# Mutating a nanobody against a Sulfurovum leucine-rich repeat protein

The starting design is a nanobody modelled against the strands and neighbouring loops of a leucine-rich repeat-containing protein from Sulfurovum.

Target sequence, possibly one domain of the protein: MHKQALEKIALCKKKKLTYLDLSGLGLTEVPSELAALIWLETLSLSDNHISDITPLSSLKKLHKLSLSHNRISDLSPLSSHAKMKFLFIQENHITNITPLHHLTALKKVVAHNNHIQDVTSLTSQQNLVYLDLKDNPIQDVNILNTFSNLLVIKI

Starting nanobody: EVQLVESGGGLVQPGGSLRLSCAASDYSSSIDDFGWYRQAPGKGREFVAAIIDDFNTDYADSVKGRFTISRDNSKNTVYLQMNSLRAEDTAVYYCAARGQRRRNYLYWGQGTQVTVSS

Folding the sequences together gives this model.
Amino acid sequence: MHKQALEKIALCKKKKLTYLDLSGLGLTEVPSELAALIWLETLSLSDNHISDITPLSSLKKLHKLSLSHNRISDLSPLSSHAKMKFLFIQENHITNITPLHHLTALKKVVAHNNHIQDVTSLTSQQNLVYLDLKDNPIQDVNILNTFSNLLVIKI
Amino acid sequence: EVQLVESGGGLVQPGGSLRLSCAASDYSSSIDDFGWYRQAPGKGREFVAAIIDDFNTDYADSVKGRFTISRDNSKNTVYLQMNSLRAEDTAVYYCAARGQRRRNYLYWGQGTQVTVSS
Repeated sequence: MHKQALEKIALCKKKKLTYLDLSGLGLTEVPSELAALIWLETLSLSDNHISDITPLSSLKKLHKLSLSHNRISDLSPLSSHAKMKFLFIQENHITNITPLHHLTALKKVVAHNNHIQDVTSLTSQQNLVYLDLKDNPIQDVNILNTFSNLLVIKI
Repeated sequence: EVQLVESGGGLVQPGGSLRLSCAASDYSSSIDDFGWYRQAPGKGREFVAAIIDDFNTDYADSVKGRFTISRDNSKNTVYLQMNSLRAEDTAVYYCAARGQRRRNYLYWGQGTQVTVSS
């Protein structure tokens, strides 16, 4: 599975592809070679066993990222991804979403099945239209009012 | 101010099809994001489908595989193709929209009735 991911990364690098799908490869770590693909706009790492996403910190051009169904708890490597529009982080071990606070381009966030309690980092996101927080221990008892301007809010 | 006008509702037999349209009129810019909601008598409004930036679609589980959301950007119009209709799809269907320049505004249409009855 790691070898298959490296082959996909090598092809992406050779052809300068803006899209890369490394989903469902049984990865326990993000291959360090991924950090060199700084032109990437769309990346999927869904359905793996990843916990450390530090290699993604260099991928500043990402506007769509799927990390769904992994073992991630620390989102700090994403704190400066200013172009991020679509973020899929569902089915992880996330509690702290403060790294998302300055990602003002966010339009859609899917974060169901985590351990998120505090969503104040998302309350002033002016581009946000879709937020899925199902199966999280959200503490805001008025959350539907807090996010009443979203097209879609799931709790 | 965006005004949303739904059309295409009506009476249809179980197993039949309808296509709903929602035209955004009185607009100064493109609308990026549309949704469809429905409300059956005595029930709360429920999510049906959404399309975000033309490509990012989502559906309620109850309609997946039967309903398709799409849009025509040249007309600022969103569609809901409803196939294999069932009695439980009977409701007033509402269009919702979010304009890119007025992010604090969620706009709603007045609704179109869909009735599935033999």

All structures and outcomes here are computed, not measured. Residues are numbered sequentially along each chain, without an antibody numbering scheme.

The binder's D32, D33, D53 and D58 form salt bridges with target lysines, while its I52 lies against target V129 and Y130. In CDR3, R98 hydrogen-bonds to the target backbone at Q126, L128 and N149. From the framework, Y37 bonds to the backbone of target L151, and F47 rests on target V152 and K154.

Each trial mutates the best design so far, called the parent. All mutations are in the binder.

## Trial 1: D33P+R103D+N104R+L106V

In CDR1, D33 pairs with target K107. In CDR3, R103 touches target Q126 and N127, N104 grazes N149, and L106 rests on L151. What happens when all four change?

Prediction: The variant ranks far lower and cannot be placed reliably. Proline may distort CDR1, or the charge reversal may upset CDR3, but no cause is isolated.

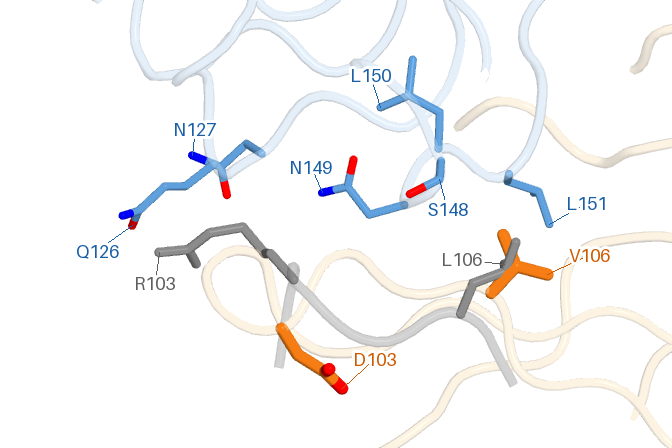
L106V and R103D overlaid on the parent's pose near target Q126, N127 and L151, with old side chains gray, new ones orange and target residues blue. Each close-up shows one of several predicted models, with close polar atoms joined by dashes; the text goes by what most predictions agree on, which may be fewer bonds.

## Trial 2: F34Y+N56E

F34 in CDR1 grazes target L151, and N56 in CDR2 hydrogen-bonds to target K108. What do an added hydroxyl and a negative charge do?

Prediction: The pair is predicted to be harmless, and the parent stays. E56 forms salt bridges with target K64 and K108 and touches F86, while Y34 remains peripheral. The new contacts bring no evident net gain.

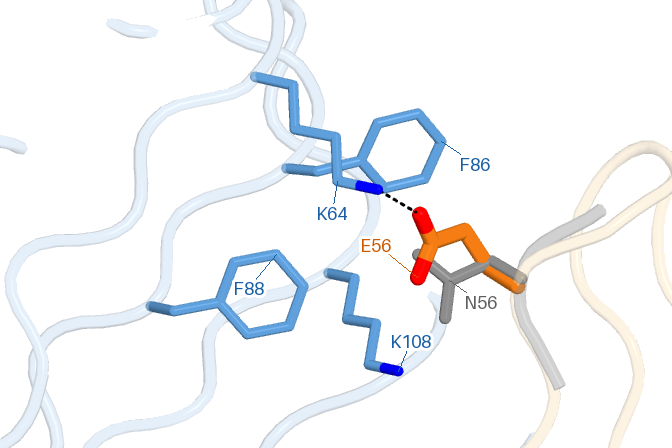
N56E beside target K64, F86 and K108.

## Trial 3: F55V+D58A

In CDR2, F55 has no steady contact, while D58 hydrogen-bonds to target Y130 and pairs with K154. How do smaller side chains fare?

Prediction: They come out far behind, with no dependable pose. The cause could be losing the aspartate's bonds, a change in loop shape from branched valine, or both.

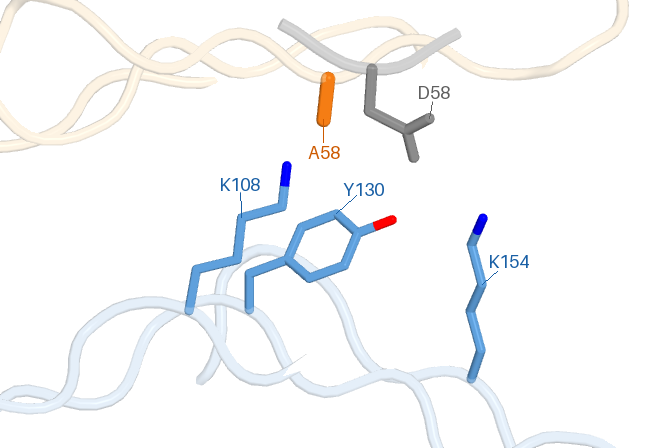
D58A beside target Y130 and K154.

## Trial 4: D53L+T57Q

D53 in CDR2 pairs with target K85 and K107 beside F86, whereas binder T57 has no lasting contact. What follows from leucine and glutamine here?

Prediction: The change is computed to be strongly unfavorable, leaving the placement uncertain. Leucine cannot offset the lysines' charge, a plausible cause, though T57Q may contribute.

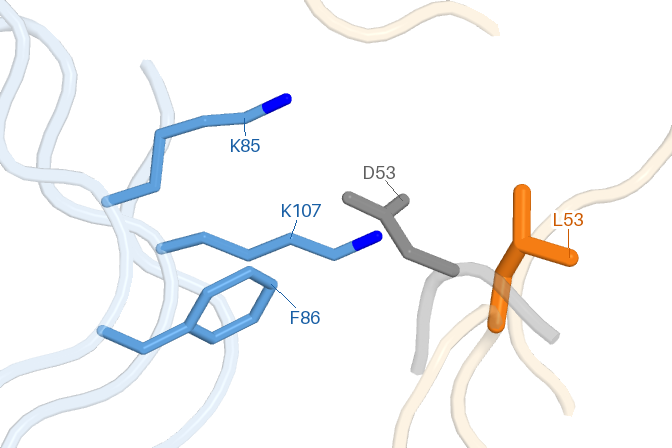
D53L beside target K85, F86 and K107.

## Trial 5: G35N+L106I

G35 in CDR1 grazes target L151, on which binder L106 rests. What comes of adding one side chain and reshaping the other?

Prediction: The variant ranks far lower, and no clear pose emerges. Asparagine may crowd a space that suits glycine, although isoleucine's effect cannot be separated.

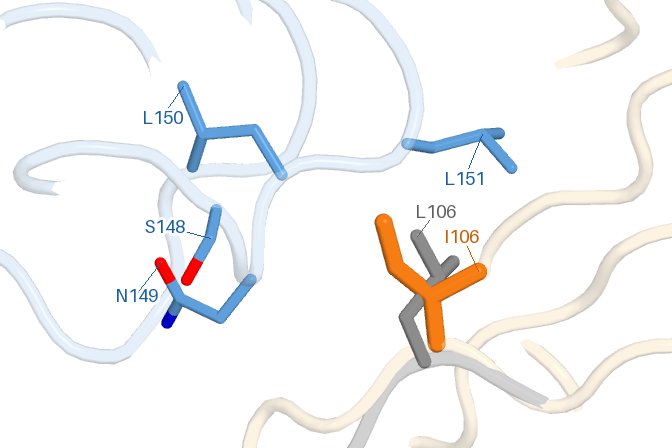
L106I overlaid on the parent's pose near target N149, L150 and L151.

## Trial 6: D54N+N56E

D54 in CDR2 has no steady partner, and N56 hydrogen-bonds to target K108. What if the negative charge moves from position 54 to 56?

Prediction: The modelled interface improves, and this variant becomes the parent. E56 bridges target K64 and K108 and lies against F86, while N54 stays free. The charge seems better placed between lysines, but N56E brought no gain alongside F34Y, so it cannot take sole credit.

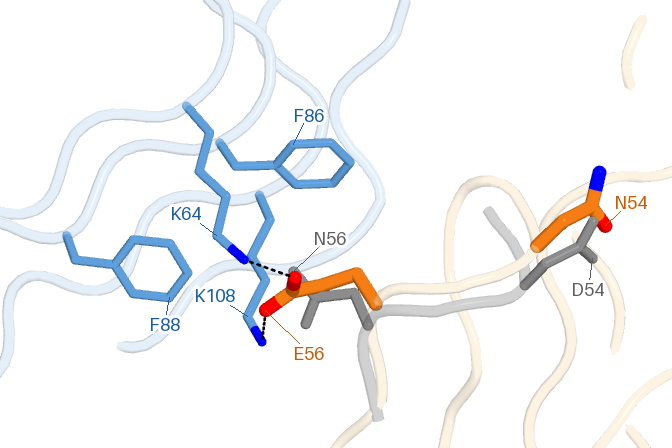
N56E and D54N with target K64, F86 and K108.

## Trial 7: F34L+I52F

Binder F34 skims target L151. I52 in CDR2 now nestles among target F86, K107, V129 and Y130. How does removing one ring and adding another turn out?

Prediction: It is predicted to be very harmful, with no reliable placement. Phenylalanine may be too bulky at 52, or leucine at 34 may support the nanobody's fold less well.

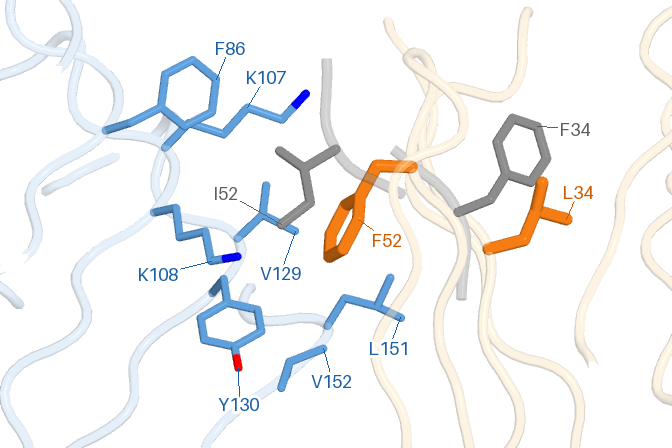
I52F and F34L with target F86, V129, Y130 and L151.

## Trial 8: I52G+D53G

Binder I52 fills that same patch, and D53 pairs with target K85 and K107. What happens with glycine at both?

Prediction: The variant falls far behind, its pose unresolved. Removing both side chains probably sacrifices nonpolar contact and charge pairing while loosening CDR2.

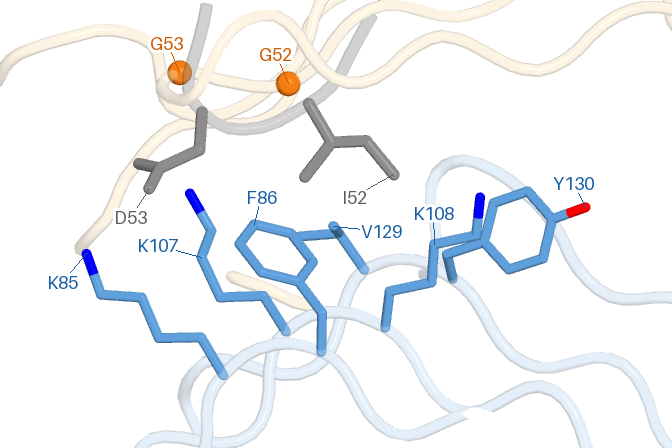
I52G and D53G overlaid on the parent's pose near target K85, F86, K107 and Y130.

## Trial 9: D53Y+L106S

Binder D53 meets target K85 and K107, while L106 lies against target L150 and L151. How do tyrosine and serine compare?

Prediction: They rank far lower, without a trustworthy pose. Tyrosine lacks the charge to match lysines, and small, polar serine is a poor partner for leucines, so either could be responsible.

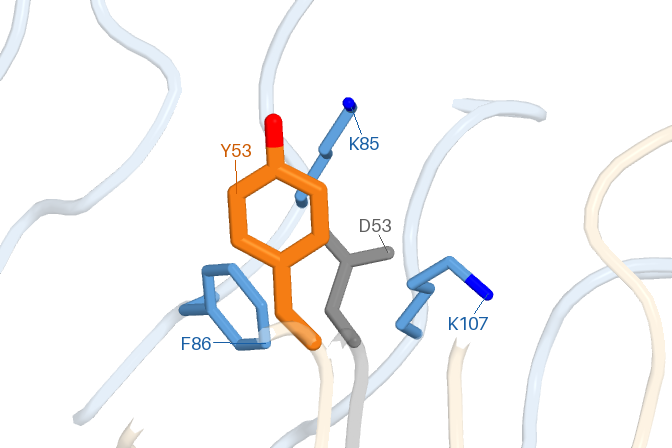
D53Y beside target K85, F86 and K107.

## Trial 10: F55M+E56D

In this parent, F55 touches target F86, and E56 bridges target K64 and K108. What do a flexible chain and a shorter acid change?

Prediction: The variant ranks about level, so the parent stays. M55 has no steady contact, and D56 keeps target K108 and F86 but loses K64. The lost contacts appear dispensable here.

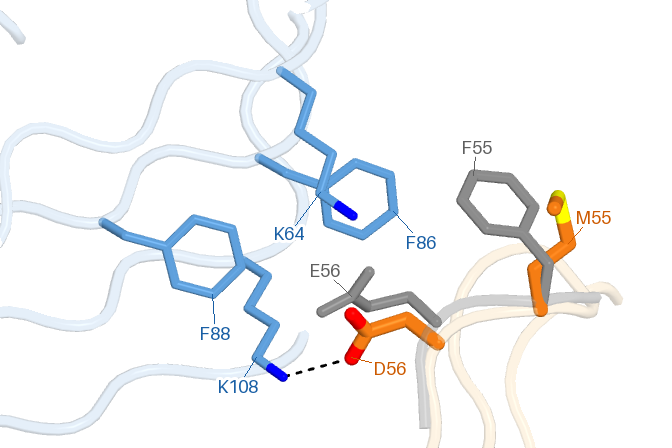
E56D and F55M with target K64, F86 and K108.

## Trial 11: D32S+D33L

In CDR1, D32 now only grazes target K107, while D33 pairs with it and touches target V129. What if both become neutral?

Prediction: The pair is computed to be highly unfavorable, and the binder's position is uncertain. Removing both acids near that lysine may be costly, or leucine may fit poorly.

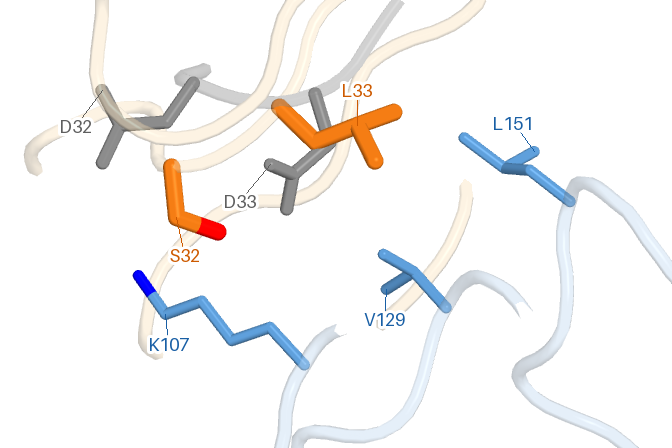
D33L and D32S near target K107 and V129.

## Trial 12: D32P+F55M+A96S+L106M

Binder D32 skims target K107, and F55 touches target F86. In CDR3, A96 grazes target L151, and L106 contacts L150 and L151. How does this combination fare?

Prediction: It comes out far behind. P32 and S96 remain marginal, M55 loses target F86, and M106 adds target N149. These contacts do not explain the drop. Since F55M was tolerated in trial 10, the other mutations are likelier causes.

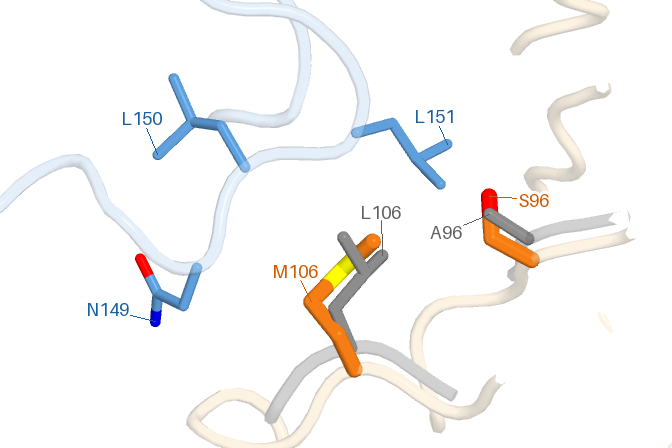
L106M and A96S with target N149, L150 and L151.

## Trial 13: D32W+D53W+A96L+A97L

Binder D53 pairs with target K85 and K107, and D32 grazes the latter. A96 and A97 in CDR3 skim target L151. What does hydrophobic bulk do?

Prediction: The modelled interface deteriorates sharply. W53 lies against target F86, K107 and K108, and L96 against L151, but W32 and L97 find no steady partner. Binder Y37 gains a bond to the backbone of target I153. Salt bridges from binder positions 33 and 53 disappear, as does that from E56 to target K64, suggesting that bulk displaces useful charge pairing.

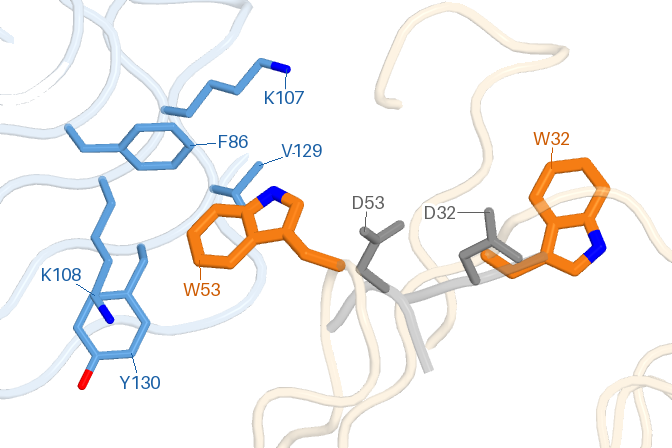
D53W and D32W near target F86, K107 and K108, with the parent overlaid on the new pose.

## Trial 14: G35Q+E56T+R103F+Y105F

Binder G35 grazes target L151, and E56 bridges target K64 and K108. In CDR3, R103 hydrogen-bonds to target N127, and Y105 skims N149. Where does replacing all four lead?

Prediction: The variant ranks far lower, with no settled pose. Lost polar contacts may matter, as may crowding at 35, also suspected in trial 5.

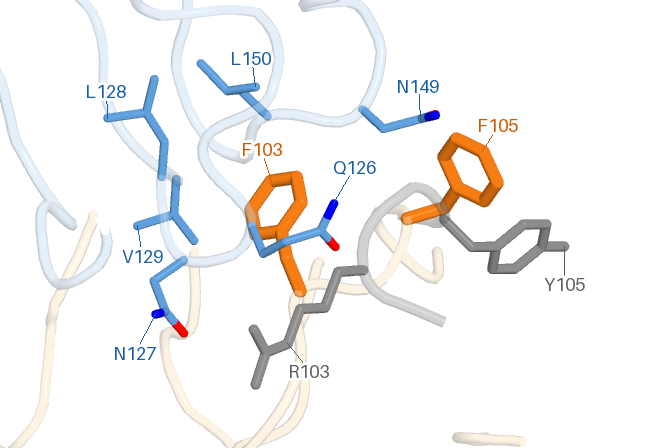
R103F and Y105F overlaid on the parent's pose near target Q126, N127 and N149.

## Trial 15: N104R+L106V

In CDR3, N104 makes a backbone hydrogen bond with target N149, and L106 contacts target L150 and L151. What about a longer side chain at 104 and a shorter one at 106?

Prediction: The pair is predicted to be helpful and is carried forward. R104 hydrogen-bonds to target Q126 and rests against it, while V106 touches N149 and L151. Arginine's reach probably helps while valine preserves nonpolar contact. Both appeared in trial 1, pointing to D33P or R103D there, although the parent differed.

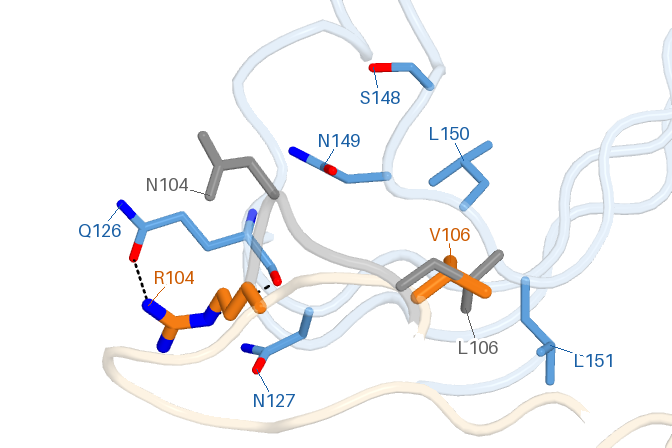
L106V and N104R with target Q126, N149 and L151.

## Trial 16: S28T+D33G+D58A+Y105R

S28 in CDR1 has no steady contact. Binder D33 pairs with target K107, D58 engages target Y130 and K154, and Y105 grazes target N149. What results from a set that removes two acids?

Prediction: It comes out ahead and becomes the parent. T28 stays free, G33 and R105 only brush the target, and A58 rests on target Y130. Both acids' salt bridges vanish, D53 loses target K85, and V106 loses target N149. However, binder I52 now reaches target K108, and T57 gains a backbone hydrogen bond to it.

Smaller side chains may let CDR2 settle differently, though no mutation is isolated. Tolerating D58A here shifts suspicion toward F55V in trial 3.

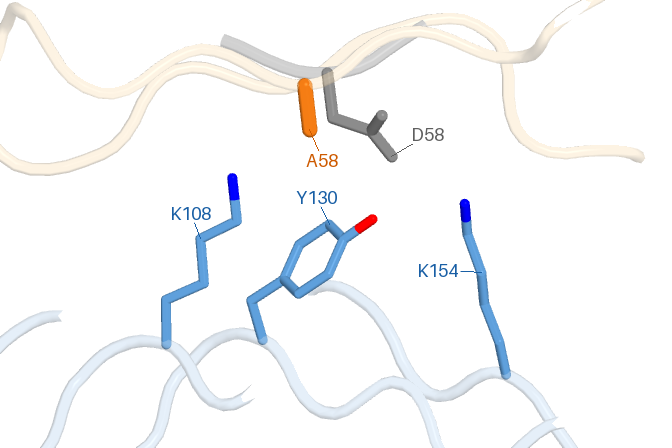
D58A with target K108, Y130 and K154.

## Trial 17: D53L+A97H

Binder D53 pairs with target K107 and touches F86, while A97 skims target L151. How do leucine and histidine fare?

Prediction: They rank far lower, and the parent stays. Neither holds a steady contact. Binder I52 loses target K107 and K108, and E56 loses K64, while framework Y37 and R45 meet target L144. The binder appears to shift, perhaps because D53 no longer anchors CDR2, though histidine may contribute.

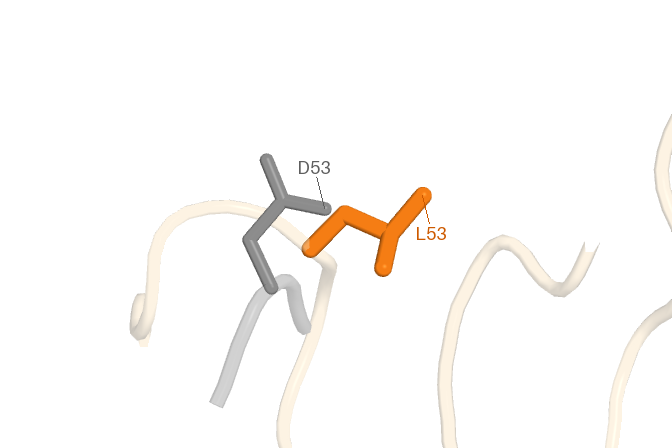
D53L, with the parent overlaid on the new pose and no target residue near enough to draw.

## The final design and what this target wants

The best design comes from trial 16 and ranks far higher than the start in the prediction. It carries S28T+D33G+D54N+N56E+D58A+N104R+Y105R+L106V.

Final nanobody: EVQLVESGGGLVQPGGSLRLSCAASDYTSSIDGFGWYRQAPGKGREFVAAIIDNFETAYADSVKGRFTISRDNSKNTVYLQMNSLRAEDTAVYYCAARGQRRRRRVYWGQGTQVTVSS

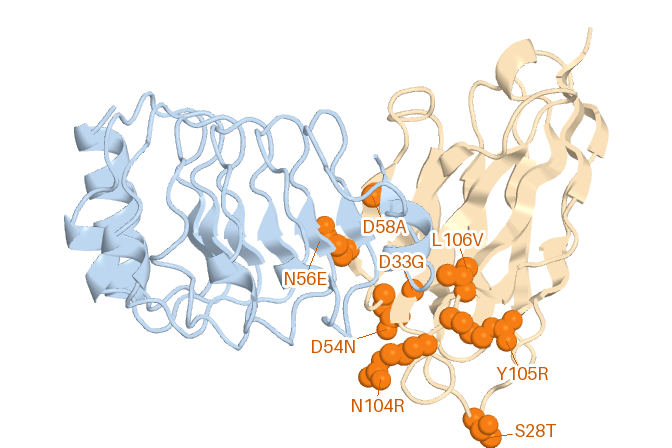
The final complex, with the target pale blue, the binder pale orange and side chains that differ from the start as orange spheres.

The predictions favor a binder with a medium-sized hydrophobic residue at 52, against target F86, V129 and Y130, and acids nearby. Binder D53 and D32 pair with target K107, and either glutamate or aspartate at 56 pairs with target K108. Placement seems to matter more than the number of acids, since binder positions 33 and 58 can be small and neutral in the final combination.

In CDR3, the favored design has R98 bonding to the target backbone, R104 reaching target Q126, and a compact hydrophobic residue at 106 against target L151. Framework Y37 and F47 complete the interface, although they and R98 are untested by mutation.

The predictions argue against replacing binder D53, putting glycine or phenylalanine at 52, enlarging G35, or introducing proline at 32 or 33. Each of these comes with other mutations, so the cautions are inferences, with the most consistent support for keeping D53.